Biochemist: The target is Abitram from Dictyostelium discoideum: MRTLIERYYSQYYFIDTTITDPNLTEDQYVNQHTNELAVIGVAPSHPVLQQEISKIEFKENAINNEVSGVRKTGGFKLQSNTILCVITCSNGKEYFLRSCIKGKLLEINKELINNPSLLKTNHATSGFLAIVEPMIKDKFMENPGLIKFEEYHKLRNIPIQKGPVFLKDNTNDED

The starting binder is a nanobody: EVQLVESGGGLVQPGGSLRLSCAASGFTFSEYWMYWVRQAPGKGLEWVSEISPRGGYTKYPDSVKGRFTISRDNAKNTLYLQMNSLRPEDTAVYYCAKGTDSYLTYYGSSDFDYRGQGTLVTVSS

The two are predicted to dock like this:
Amino acid sequence: MRTLIERYYSQYYFIDTTITDPNLTEDQYVNQHTNELAVIGVAPSHPVLQQEISKIEFKENAINNEVSGVRKTGGFKLQSNTILCVITCSNGKEYFLRSCIKGKLLEINKELINNPSLLKTNHATSGFLAIVEPMIKDKFMENPGLIKFEEYHKLRNIPIQKGPVFLKDNTNDED
Amino acid sequence: EVQLVESGGGLVQPGGSLRLSCAASGFTFSEYWMYWVRQAPGKGLEWVSEISPRGGYTKYPDSVKGRFTISRDNAKNTLYLQMNSLRPEDTAVYYCAKGTDSYLTYYGSSDFDYRGQGTLVTVSS
């Protein structure tokens, strides 16, 4: 039986549809909970999942937002392409993970700082990047740059991944 | 005081190469995203390239992808643009630009804190 979280998430992906080379598809997922908050992370197509990660560094304003409870009011405002963190791989290549949606940053996943491997081993679960309060909540597809779960898997020719964030029961995914 | 000084422009024949340099001062160069932008005669600013603070991430629009290479030397506080296979439509004043803080949005011209005076590149037979 799936958890309540698995039944109440709508799955979207933030991608550049003009990029077809699988070594360059820096795709991210955006999972909207029924409470309207969005969980941001790396999509299965992201090349970082095939890399050895040296470190993950969150941008200073993202860290300050999480560290200071005083700053929750007014929150850190994000555009869809705002960079939240930098991943440095052992070969020196850098990847940038973004907000994916316009809104307010509520939380970063601080576990990634001390345990970067979570991003790879648990990318759909405990390896999430951030939680964002979206500006556009009601008609979520009006957020620019998003595509839905089935379109994503068709476009990237990627099998449906096992896990509560990427797999849907019959009740969550009506075609 | 932030200063960005571009150099290396000039006249070159189609198919030629140029390397632009940008000397940066007045800020901690290694902490900022850097950009090349250009302005052709009678046109608006066009984003040409971006590079991350440590140089591990670069991005280009389709118009220059595969021909232009951005790089940086953080020890010398210098940004570079290697331009190969130059075309007449690359004729422009090229500007080095300093990004804002860690919250970069760069589609459009509004996300730069500062840009230099520019260096002219003319691609002509």

How does it sit on the target?

Structural biologist: It has no reliably predicted position. All structures and outcomes here come from computation, not from experiment. Residues are numbered sequentially along each chain, without an antibody scheme.

Biochemist: Call the best design so far the incumbent. Is the S102A mutant predicted to bind better or worse?

Structural biologist: S102, in the binder's CDR3 loop, has no assignable partner. The prediction is neither: both designs fare equally poorly. Removing the hydroxyl leaves the pose unresolved, and S102 stays.

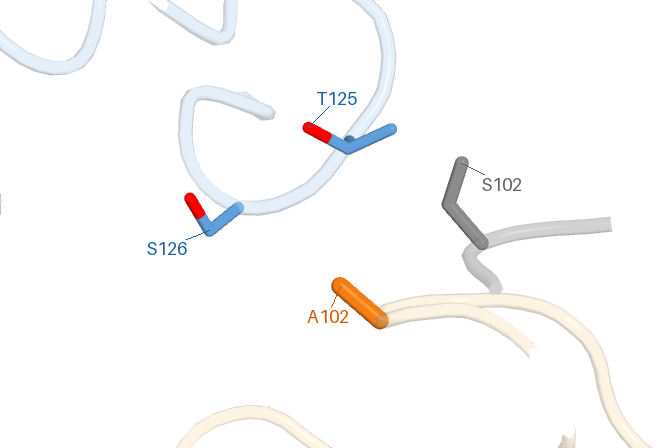
S102A near target T125 and S126, with the old binder overlaid on the new pose, the old side chain gray, the new one orange and target residues blue. In every panel, a dashed line is a polar contact in that particular model; a bond that most other predictions lack is treated as absent in the text.

Biochemist: Is Y103W+Y106D+F112M a neutral change?

Structural biologist: These CDR3 residues also start without defined contacts. The change is predicted to be highly beneficial, and this mutant becomes the incumbent. A pose emerges with W103 against target K59 and V86, while D106 hydrogen-bonds through its backbone to target K59. M112 makes no lasting contact. Tryptophan's broad ring plausibly suits valine and lysine's hydrocarbon stem, but the three replacements share the credit.

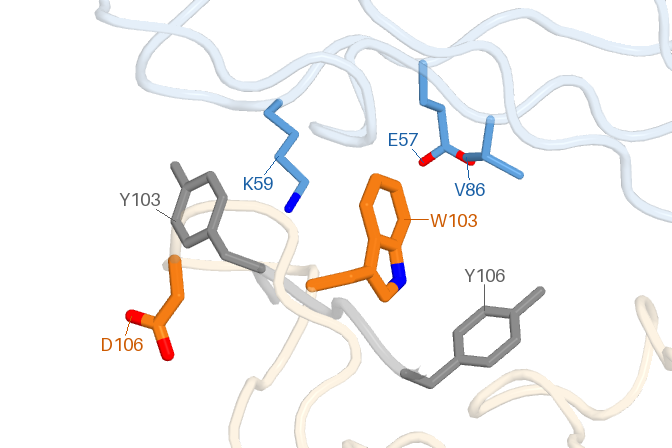
Y103W and Y106D with target E57, K59 and V86, the old binder overlaid on the new pose.

Biochemist: Would G56H+W103D+G108Q make binding worse or better?

Structural biologist: G56, in CDR2, makes backbone hydrogen bonds with target E94. W103 rests on target K59 and V86, and G108 grazes target K59, T82 and I83. Predicted binding is far worse, so the incumbent stays. No dependable pose remains. Aspartate probably suits the nonpolar patch badly, though replacing either glycine could also crowd or strain its loop.

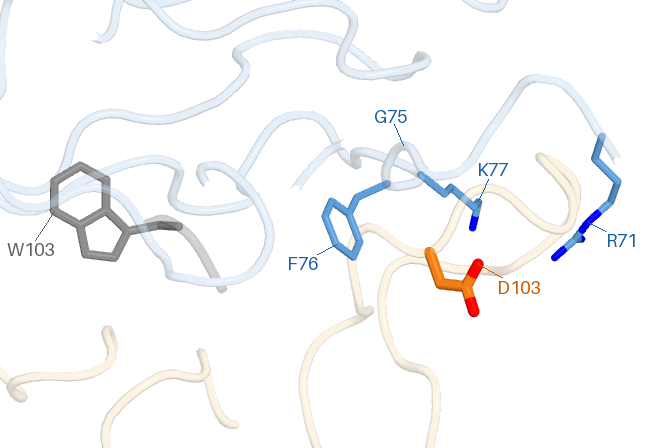
W103D with target R71, G75, F76 and K77, the old binder overlaid on the new pose.

Biochemist: Is L104E+S110Y+Y114V an improvement or a regression?

Structural biologist: Of these, only S110 reaches the target, brushing N81. The mutant is a predicted improvement and becomes the incumbent. None of the new residues holds a contact. Elsewhere, W103 gains packing on target F58, while binder K65 and Y107 lose theirs on target L24 and F76, respectively. CDR3 may settle differently, but the contacts offer no clear explanation.

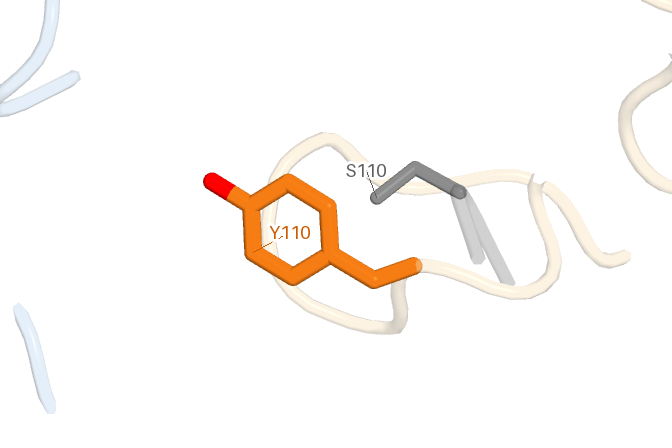
S110Y, the old binder overlaid on the new pose, with no target residue near enough to draw.

Biochemist: Does E31K+T105S leave binding intact?

Structural biologist: Neither E31, in CDR1, nor T105, in CDR3, steadily engages the target. Predicted binding is essentially untouched, and the incumbent stays. K31 remains out of contact and S105 only skims target K59, which may be why even a charge reversal is tolerated.

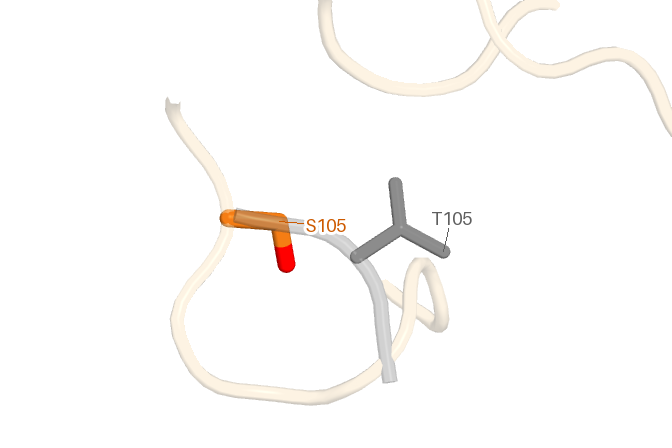
T105S, with no target residue near enough to draw.

Biochemist: Which way does binding move with W103L+T105Y+D106T?

Structural biologist: W103 now lies against target F58, K59, I83, C85 and V86, while T105 and D106 have no stable partners. Predicted binding moves sharply downward, so nothing is kept. The pose becomes uncertain. Leucine may be too small to cover that patch despite being hydrophobic, although the other replacements could contribute.

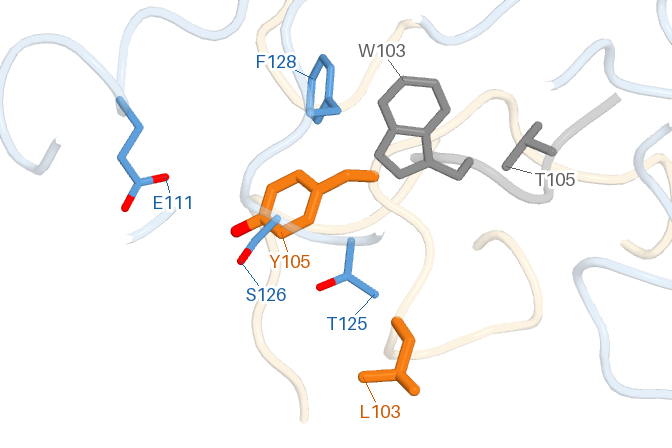
W103L and T105Y with target E111, T125, S126 and F128, the old binder overlaid on the new pose.

Biochemist: Suppose I'm considering ordering S102F+Y110A. Does it bind better or worse than the incumbent?

Structural biologist: S102 just reaches target I83, and Y110 has no regular contact. Predicted binding is better, and both replacements carry forward. F102 packs against target V86 and F96, while A110 stays unengaged. Binder K65 gains a salt bridge to target D21, and T105 meets target N81, hydrogen-bonding to its backbone. Phenylalanine likely extends the nonpolar contact beside W103, though its effect isn't isolated.

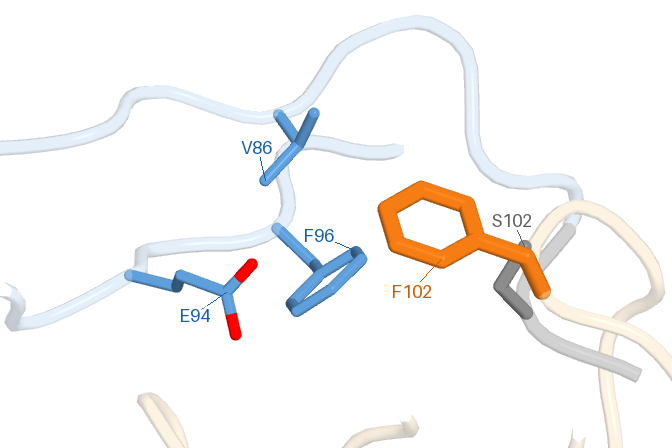
S102F with target V86, E94 and F96.

Biochemist: Is E31K+T100S+T105Y neutral for binding?

Structural biologist: T105 has that hold on target N81, whereas E31 and T100 lack steady partners. The change is predicted to be detrimental, and the incumbent stands. Y105 lies against target I83 and R98, and D106 against target N81 and T82, with K31 and S100 unengaged. However, binder Y57 loses its packing on target E94, and the K65 salt bridge goes. Accommodating tyrosine may shift the binder at the expense of contacts elsewhere.

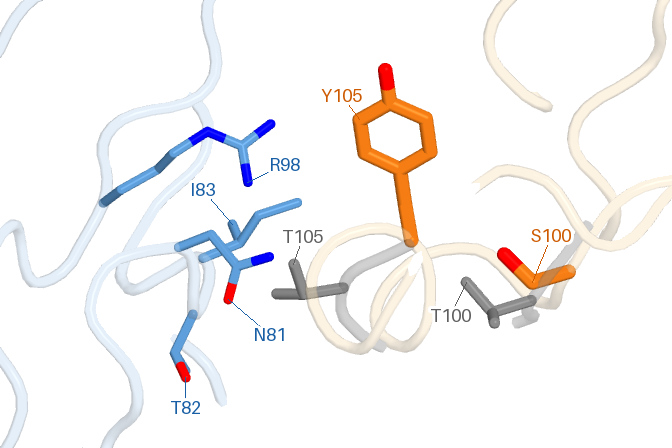
T105Y and T100S with target N81, T82, I83 and R98.

Biochemist: Hypothetically, would S52R+G56K+Y57W+T105N+Y107E make it worse or better?

Structural biologist: In CDR2, S52 and G56 hydrogen-bond to target E94, and Y57 to target E26. S52 and Y57 also lean on target F96, Y57 on target E94, and T105 and Y107 on target N81. Modelled binding is far worse, and the mutant is dropped. It has no trustworthy pose. Positive charges might seem suited to a glutamate, but larger residues could disrupt the close CDR2 fit. With five replacements, none can be singled out.

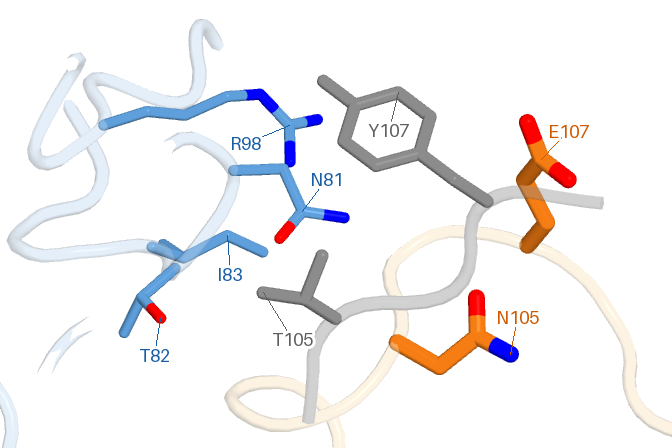
T105N and Y107E with target N81, T82, I83 and R98.

Biochemist: Is E31K+T100S+T105D+D106T+Y107W an improvement or a regression?

Structural biologist: Only T105 and Y107 have steady contacts, both with target N81. This is a computed improvement, and all five replacements enter the incumbent. D105 hydrogen-bonds to target T82, and the others make no persistent contact. E31K and T100S also appear in the losing E31K+T100S+T105Y mutant, so the difference from that one lies in positions 105 to 107. Aspartate's new bond may be part of it.

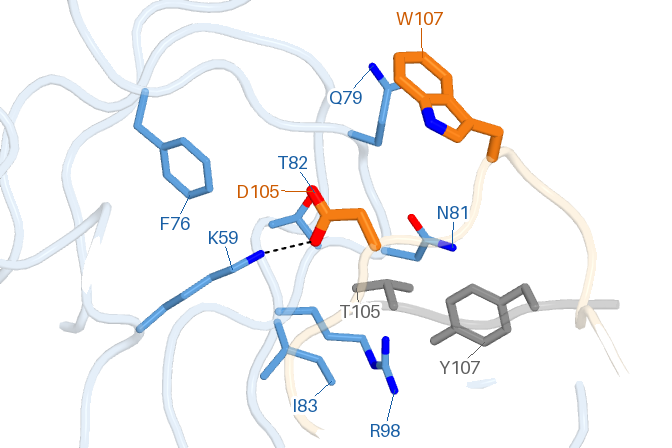
T105D and Y107W with target K59, F76, Q79, N81, T82, I83 and R98.

Biochemist: Does T58I+D105S leave binding intact?

Structural biologist: Binder T58 has no steady partner, and D105 bonds to target T82. Predicted binding is slightly impaired, so the incumbent stays. I58 remains unengaged, the S105 backbone hydrogen-bonds to target R98, and binder E104 gains a salt bridge to target K59. These may partly offset losing the T82 bond.

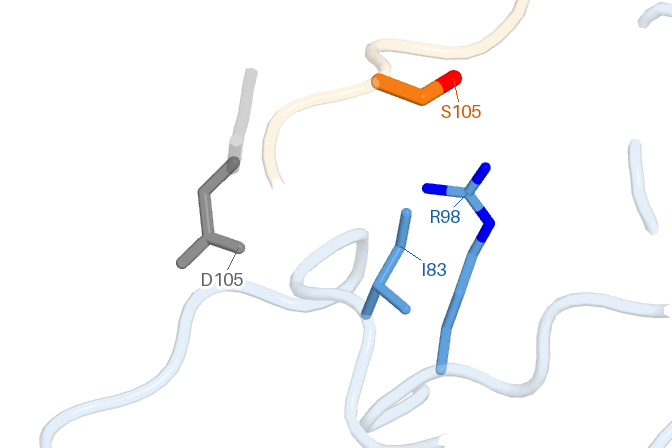
D105S with target I83 and R98, the old binder overlaid on the new pose.

Biochemist: In which direction, if any, does T58Y+D105H move binding?

Structural biologist: Again, binder T58 starts free and D105 bonds to target T82. There is no appreciable predicted change, and the incumbent remains. Y58 grazes target K93, and H105 hydrogen-bonds to target R98 through backbone and side chain. W103 adds packing on target E57, E104 a salt bridge to target K59, and W107 a hydrogen bond to target D16. Position 105 apparently needn't be acidic, and extra contacts needn't bring a gain.

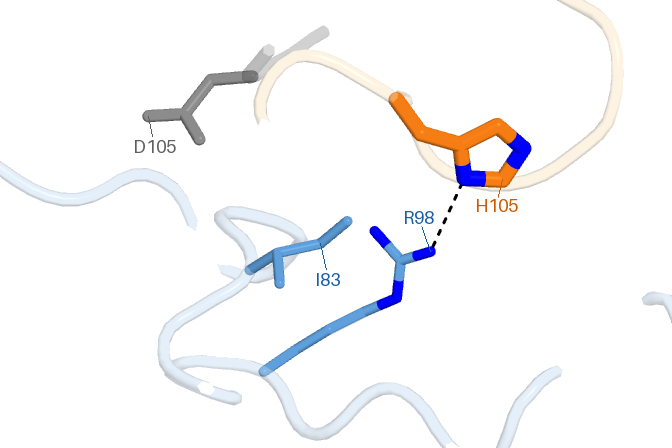
D105H with target I83 and R98, the old binder overlaid on the new pose.

Biochemist: Does S100T+D105Y bind better or worse than the incumbent?

Structural biologist: S100 has no lasting contact, while D105 has its bond to target T82. Predicted binding drops steeply, and neither replacement is kept. T100 stays unengaged, Y105 rests on target I83, and T106 on target N81. Binder Y57 loses its hydrogen bond and packing with target E26. Tyrosine at 105 again coincides with lost Y57 contacts, suggesting that it disturbs how CDR2 sits.

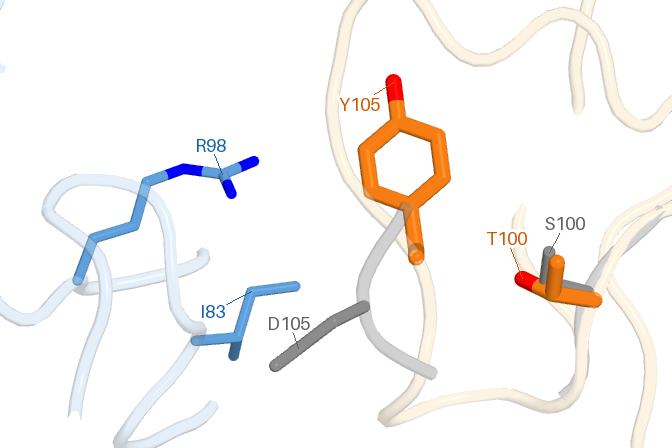
D105Y and S100T with target I83 and R98, the old binder overlaid on the new pose.

Biochemist: Is F102D+W103D a neutral change?

Structural biologist: F102 covers target V86 and F96. W103 covers target F58, K59, I83, C85 and V86, and its backbone bonds to that lysine. The change is predicted to be severely detrimental, so the incumbent holds. No credible pose survives, probably because short, charged side chains lose the rings' packing and are costly to bury against nonpolar surface.

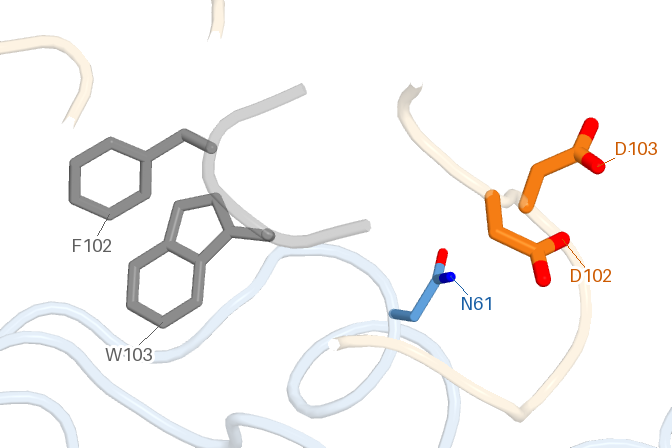
W103D and F102D with target N61, the old binder overlaid on the new pose.

Biochemist: Which design is best overall?

Structural biologist: The incumbent, carrying E31K+T100S+S102F+Y103W+L104E+T105D+Y106T+Y107W+S110A+F112M+Y114V: EVQLVESGGGLVQPGGSLRLSCAASGFTFSKYWMYWVRQAPGKGLEWVSEISPRGGYTKYPDSVKGRFTISRDNAKNTLYLQMNSLRPEDTAVYYCAKGSDFWEDTWGSADMDVRGQGTLVTVSS

It is predicted to bind far better than the start, with moderate confidence in the interface.

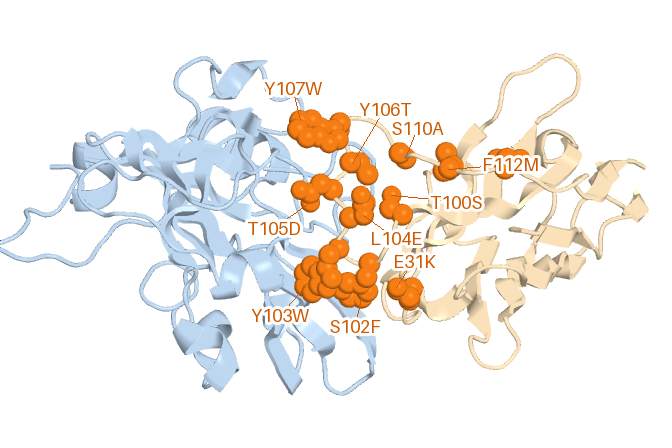
The whole final complex, with the target pale blue, the binder pale orange and side chains that differ from the start as orange spheres.

Biochemist: So what does this target want from a binder?

Structural biologist: The predictions favor aromatic residues over the target's strands: phenylalanine at 102 and tryptophan at 103 around target V86, with binder W33 joining F102 on target F96.

They also favor keeping the polar contacts of CDR2. Small S52 and G56 hydrogen-bond to target E94, and Y57 to target E26. R54 forms salt bridges with target E57 and E94, despite sitting near target K55. The binder's own K59 pairs with target D16 and contacts T18 and I19, while framework D62 bonds to target T20.

At 105, they favor a hydrogen-bonding residue, such as aspartate reaching target T82 or histidine reaching target R98. Although the evidence comes from combined replacements, they argue against tyrosine at 105, bulky residues at 52 and 56, leucine at 103, and aspartate at 102 or 103.